User: The target is a cyanovirin-N homolog from leotiomyceta.

Target sequence: MSFHVTAEDARIEVRDNRTILFARLRREDGEWNDASYELDQIIGNNDGHFQWGGQNFTETAEDIRFHPKEGAAEQPILRARLRDCNGEFHDRDVNLTEIVENVNGEFQAKF

Starting nanobody, numbered sequentially along the chain: QVQLVESGGGLVQAEGSLRLSCLVSGDSFSLGVLGWYRQAPGKQREFVARILAAGSTSYADSVRGRFTISKDNSKKTLYLQMGSLQPEDTAVYYCRLKHGGDYWGQGTQVTVSS

Reply: All structures and binding changes here come from a computational model that evaluates predicted interfaces, not from measurement.

User: The first candidate is G32I, in the binder's CDR1. What happens?

Reply: Gly32 only grazes the target's Trp52. With isoleucine, predicted binding is much weaker, and no reliable pose emerges. A branched side chain may not fit here, or the loop may need glycine's backbone freedom. The starting design remains the incumbent, the best so far.

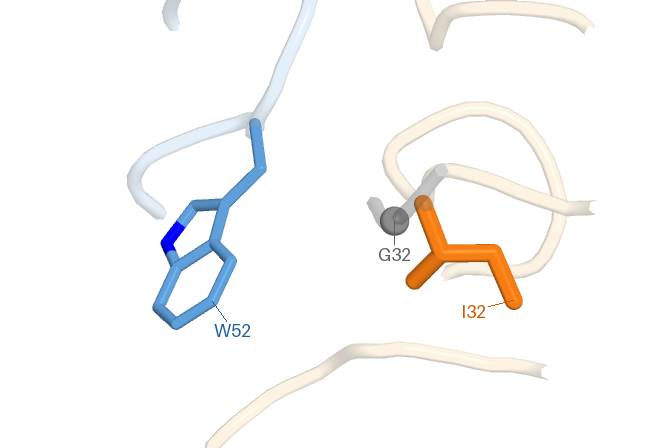
G32I laid onto the earlier pose near target Trp52, with the old residue gray, the new one orange and target residues blue. Throughout, dashed lines are the polar contacts of just the one model drawn; the discussion ignores those that don't recur across predictions.

User: What about G32L?

Reply: This replaces the same glycine at the edge of the target's Trp52, and it comes out far behind in the prediction. The model again cannot place the binder confidently. Two differently branched side chains fare alike, suggesting little tolerance for bulk here.

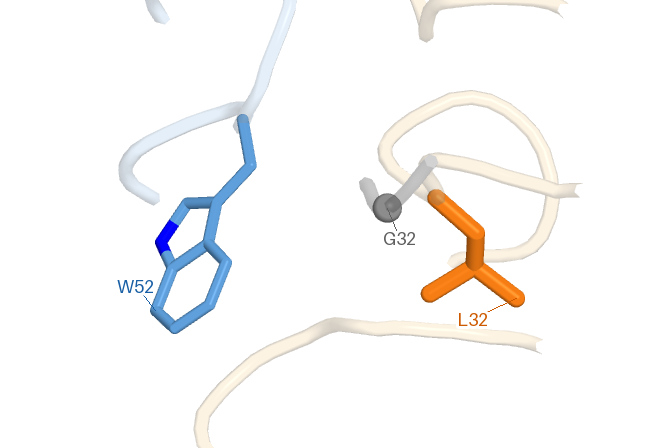
G32L laid onto the earlier pose, with target Trp52.

User: How does S30T fare?

Reply: Ser30, in CDR1, hydrogen-bonds through its backbone to the target's Gln51. Predicted binding is essentially unchanged, so serine stays. Threonine keeps that bond and adds one to the target's Asn46, which may only repay the cost of displacing water.

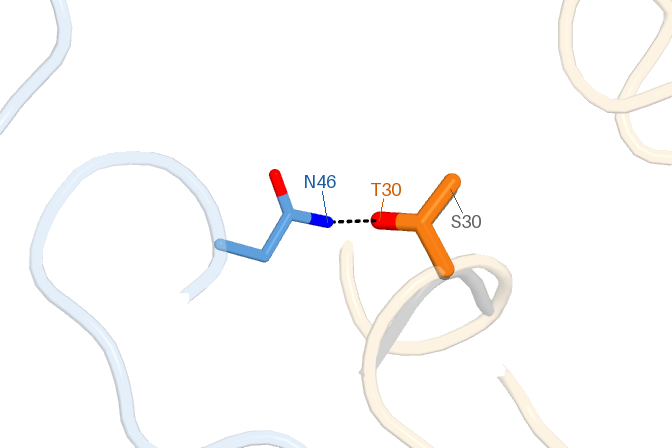
S30T beside target Asn46.

User: And L52F together with G100T?

Reply: Leu52 in CDR2 rests against the target's Gly53, while Gly100 in CDR3 brushes the target's Trp52 and Glu98. The predicted effect is strongly negative. There is no dependable pose to interpret, and either mutation, or both, could be responsible.

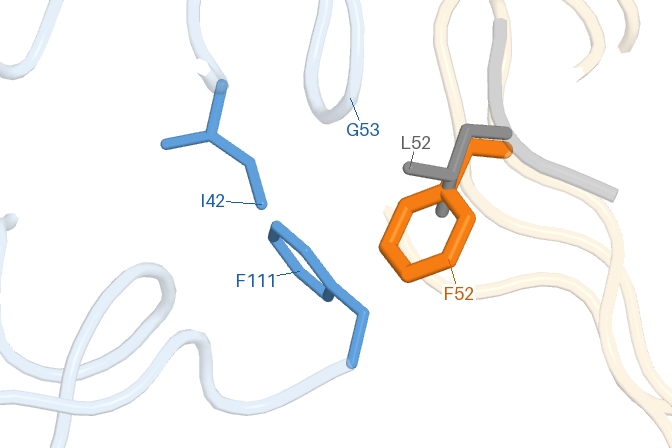
L52F with target Ile42, Gly53 and Phe111.

User: What does G100R do?

Reply: Gly100 has only those glancing contacts with the target's Trp52 and Glu98. Arginine comes out far ahead in the prediction, and this candidate becomes the incumbent. Arg100 lies against the target's Trp52, forms a salt bridge with its Asp93 and hydrogen-bonds to that aspartate's backbone. Arginine probably suits the site because its long stem can cover an aromatic ring while its positive tip reaches an acid.

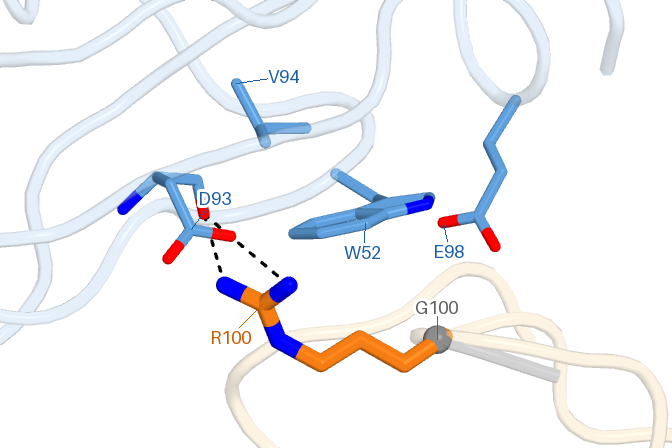
G100R with target Trp52, Asp93, Val94 and Glu98.

User: With Arg100 carried forward, what about L31M?

Reply: Leu31 in CDR1 nestles against the target's Asn46 and His49 and shares a backbone hydrogen bond with its Trp52. Methionine is expected to reduce affinity. It keeps all these contacts, so they do not explain the loss, though its more flexible chain may cost more to hold still.

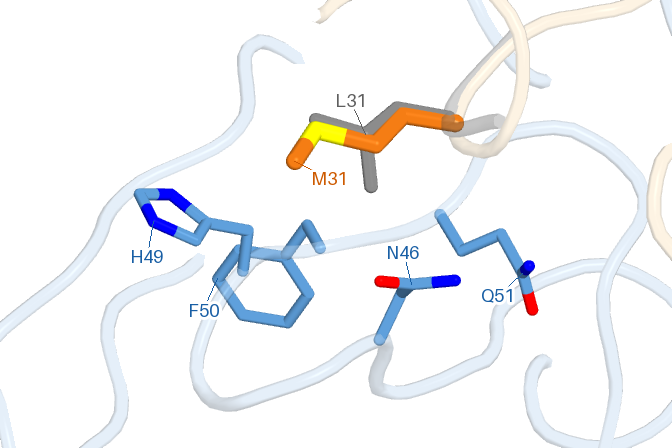
L31M with target Asn46, His49, Phe50 and Gln51.

User: Suppose L31N is combined with R100L.

Reply: Leu31 sits on the target's Asn46 and His49, and Arg100 spans its Trp52 and Asp93. Predicted binding is much weaker, with no trustworthy pose. Making one residue polar and removing the other's charge could each hurt, but their effects cannot be separated.

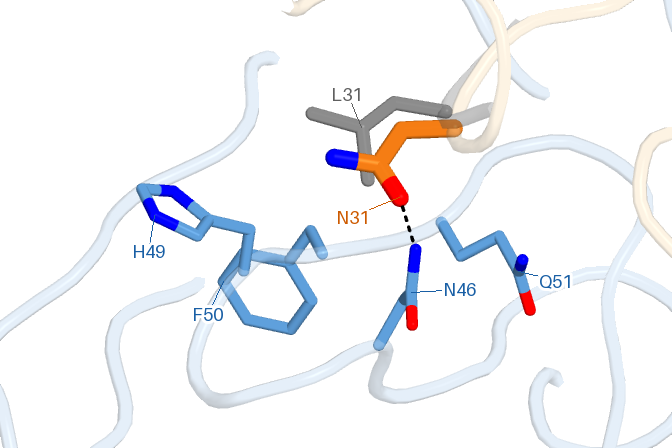
L31N with target Asn46, His49, Phe50 and Gln51.

User: What happens with S30G?

Reply: Ser30 reaches the target's Gln51 through its backbone. The candidate comes out about level in the prediction, and the incumbent stays. Glycine makes the same bond, suggesting that the serine side chain contributes little.

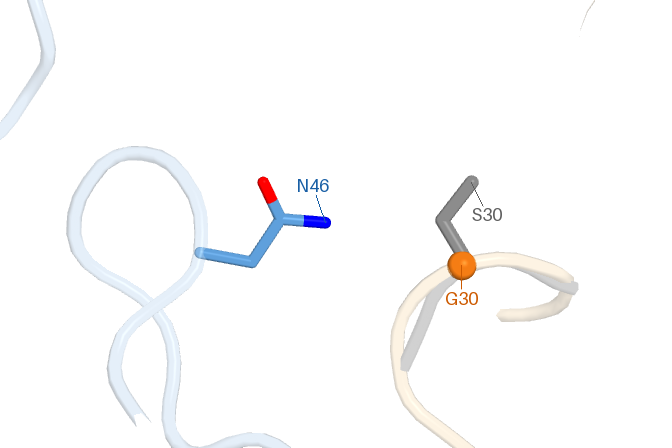
S30G near target Asn46.

User: How about V33L plus G101S?

Reply: Val33 in CDR1 touches both Trp52 and Phe111 of the target, and Gly101 in CDR3 skims its Glu98. The pair is expected to reduce affinity sharply. Leu33 keeps the tryptophan contact but loses the phenylalanine, and Ser101 finds no consistent partner. Valine may fit better between the two rings, although the serine could also be to blame.

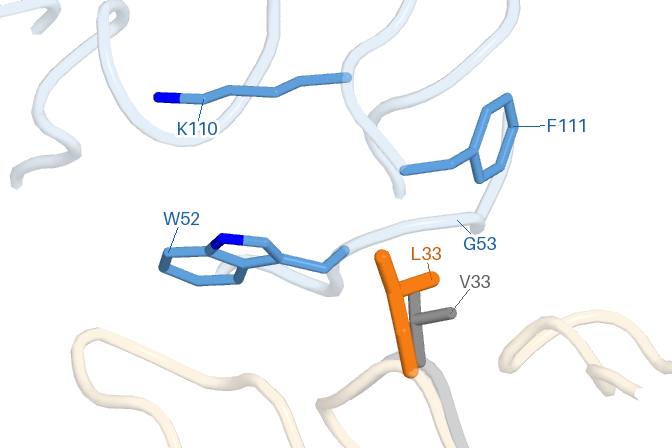
V33L with target Trp52, Gly53, Lys110 and Phe111.

User: And A53P with R100G?

Reply: Ala53 in CDR2 leans on the target's Gln51, while Arg100 engages its Trp52 and Asp93. This candidate falls far behind in the prediction and yields no convincing pose. Undoing the favorable arginine mutation probably accounts for some of that. Proline could also strain CDR2, but its share is unknown.

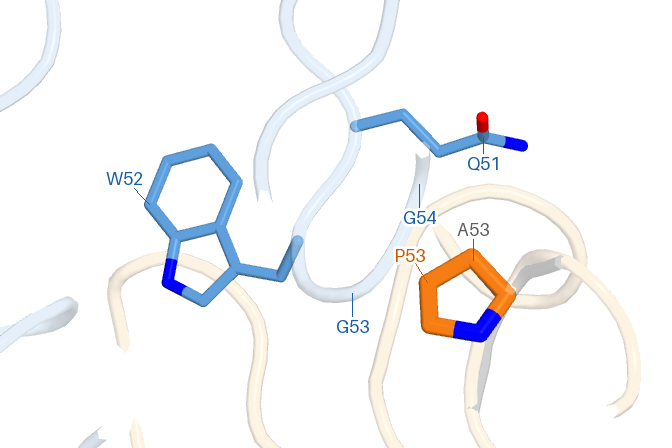
A53P laid onto the earlier pose, with target Gln51, Trp52, Gly53 and Gly54.

User: What about A53G?

Reply: This removes the methyl group from the alanine resting on the target's Gln51. Predicted binding is stronger, so the mutation joins Arg100 in the incumbent. The binder's new Gly53 hydrogen-bonds through its backbone to the target's Gln51 and to the backbone of its Trp52. Having no side chain probably lets the loop settle against this target strand.

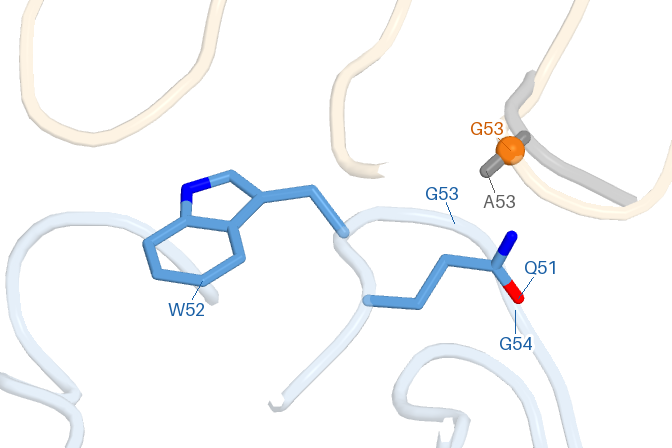
A53G with target Gln51, Trp52, Gly53 and Gly54.

User: What comes of S30R and R100L together?

Reply: Ser30 bonds to the target's Gln51. Arg100 holds the target's Trp52 and Asp93, and its backbone now also bonds to target Glu98. The predicted effect is large and negative. Arg30 keeps the backbone bond and adds packing and a hydrogen bond with the target's Asn46, but Leu100 retains only the tryptophan contact. Losing the polar interactions at position 100 is the likelier cause, though neither mutation is isolated.

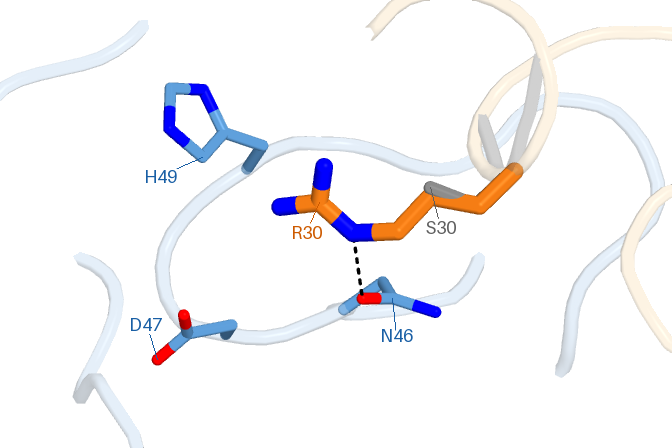
S30R with target Asn46, Asp47 and His49.

User: How does L31I compare with the incumbent?

Reply: Leu31 contacts the target's Asn46 and His49 and the backbone of its Trp52. With isoleucine, predicted binding is far weaker. Those contacts persist, and one with the target's Gln51 appears. Elsewhere, the binder's Lys98 trades a hydrogen bond to the backbone of target Lys110 for packing against target Phe111. None of this clearly explains so large a drop; branching next to the backbone may suit the loop poorly.

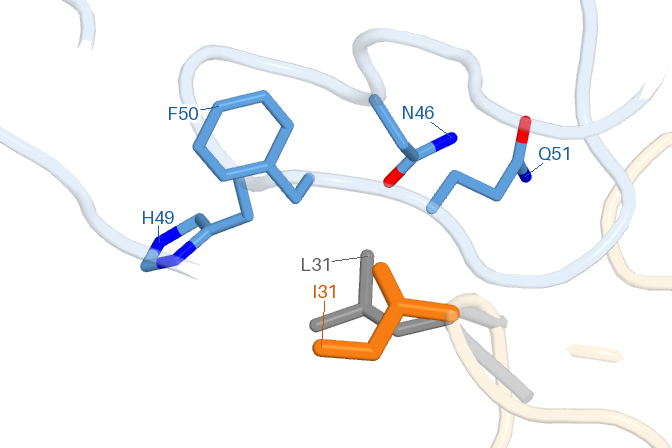
L31I with target Asn46, His49, Phe50 and Gln51.

User: What does G53R do in the binder?

Reply: The binder's Gly53 makes backbone hydrogen bonds to the target's Gln51 and Trp52. Arginine is expected to reduce affinity greatly. It touches and hydrogen-bonds to that glutamine, but the tryptophan bond disappears, as does the backbone bond between binder Ala54 and target Gly53. The binder's Lys98 again swaps target Lys110 for Phe111. The bulky side chain probably pushes CDR2 off the strand.

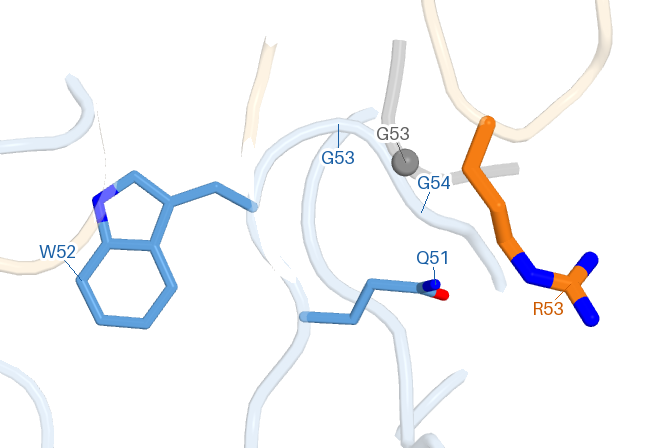
G53R with target Gln51, Trp52, Gly53 and Gly54.

User: And G53S?

Reply: The starting point is the same glycine, bonded to the target's Gln51 and Trp52. Serine comes out behind in the prediction. It lies against the target's Gln51 and hydrogen-bonds to the target backbone at Trp52 and Gly54. These side-chain bonds apparently do not make up for the direct backbone pairing that glycine allows.

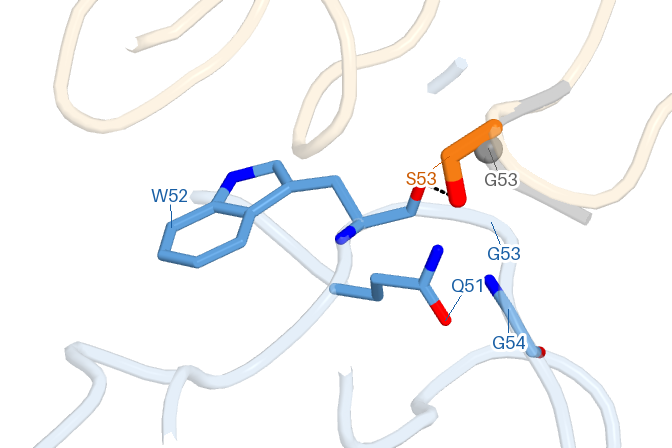
G53S with target Gln51, Trp52, Gly53 and Gly54.

User: What is predicted for S30Y?

Reply: Ser30 still offers its backbone bond to the target's Gln51. The predicted effect is strongly negative, and Tyr30 has no stable contact with the target. Since threonine and glycine are both tolerated, the likely trouble is that the large ring disturbs the loop's placement.

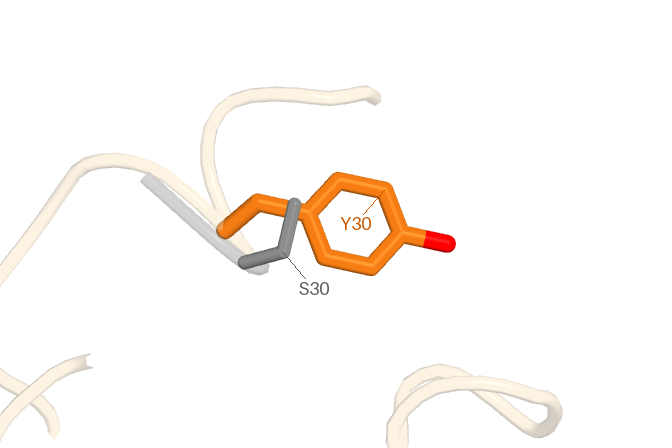
S30Y with the old binder laid onto the new pose and no target residue close enough to draw.

User: How about A54G with K98F?

Reply: Ala54 in CDR2 pairs with the backbone of the target's Gly53 and touches the target's Gly54. Lys98 in CDR3 hydrogen-bonds to the backbone of the target's Lys110. Together the mutations are expected to enhance affinity, and both enter the incumbent.

The binder's Gly54 keeps the backbone bond but gives up the packing. Phe98 loses lysine's hydrogen bond and instead sits against the target's Trp52, Glu98 and Phe111. Adding a ring to this aromatic patch is a plausible source of the gain, but a freer CDR2 could contribute too, so neither mutation gets sole credit.

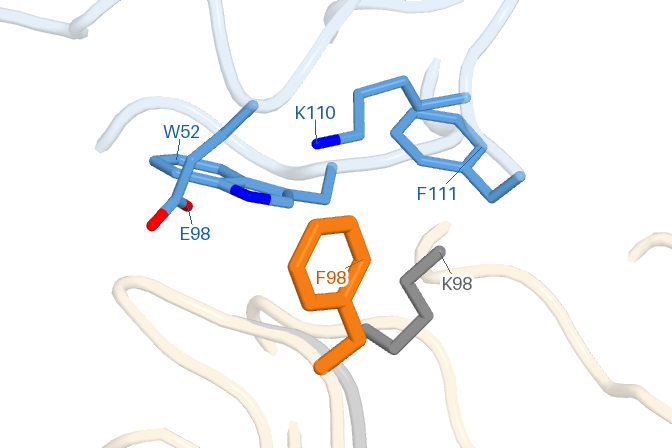
K98F with target Trp52, Glu98, Lys110 and Phe111.

User: What does L52F do alone on this incumbent?

Reply: Leu52 now touches both Gly53 and Phe111 of the target. Predicted binding is weaker, so leucine stays. Phenylalanine reaches the same partners, but a backbone hydrogen bond from the binder's Gly101 to the target's Glu98 is lost. The larger ring may shift how the binder sits, with consequences as far away as CDR3.

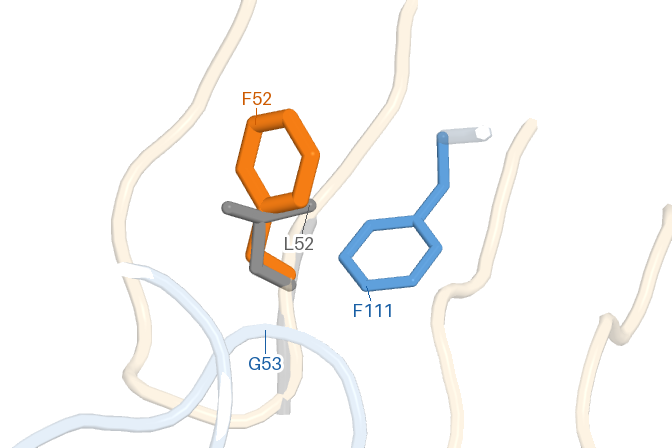
L52F with target Gly53 and Phe111.

User: Which design is best overall?

Reply: It is the incumbent carrying A53G, A54G, K98F and G100R. Its predicted binding is much stronger than the starting design's, and its interface is modelled with confidence.

Final sequence: QVQLVESGGGLVQAEGSLRLSCLVSGDSFSLGVLGWYRQAPGKQREFVARILGGGSTSYADSVRGRFTISKDNSKKTLYLQMGSLQPEDTAVYYCRLFHRGDYWGQGTQVTVSS

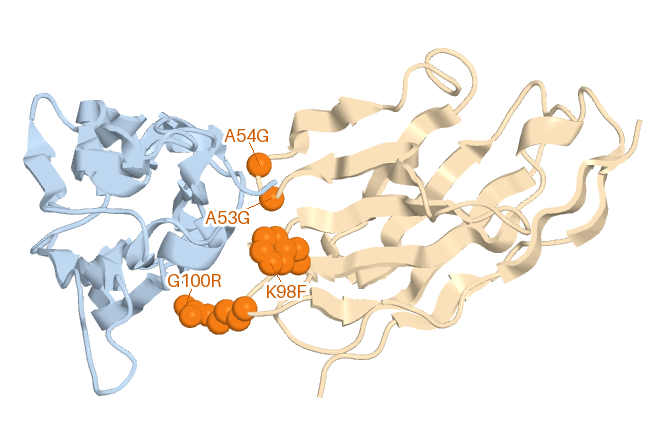
The whole final complex, with the target pale blue, the binder pale orange and the side chains that differ from the start as orange spheres.

User: What does this target want from a binder?

Reply: The predictions favor covering the target's Trp52 and Phe111 with well-fitted side chains. The binder's Val33 and Phe98 touch both rings, His99 touches the tryptophan and Leu52 the phenylalanine, whose backbone also takes a hydrogen bond from binder Arg50. The clearest gain comes from arginine at binder position 100, which combines packing against the tryptophan with a salt bridge to the target's Asp93.

They also favor close backbone contact along the target's Gln51 to Gly53. On the binder, that means glycine at 53, a small residue at 54, and leucine at 31 to lie against the target's Asn46 and His49. Binder position 30 accepts serine, threonine or glycine.

The binder changes to avoid, according to the predictions, are bulk at 32, tyrosine at 30, methionine or isoleucine at 31, phenylalanine at 52 and added side chains at 53. An extra contact alone does not ensure stronger predicted binding, especially when it costs a backbone hydrogen bond.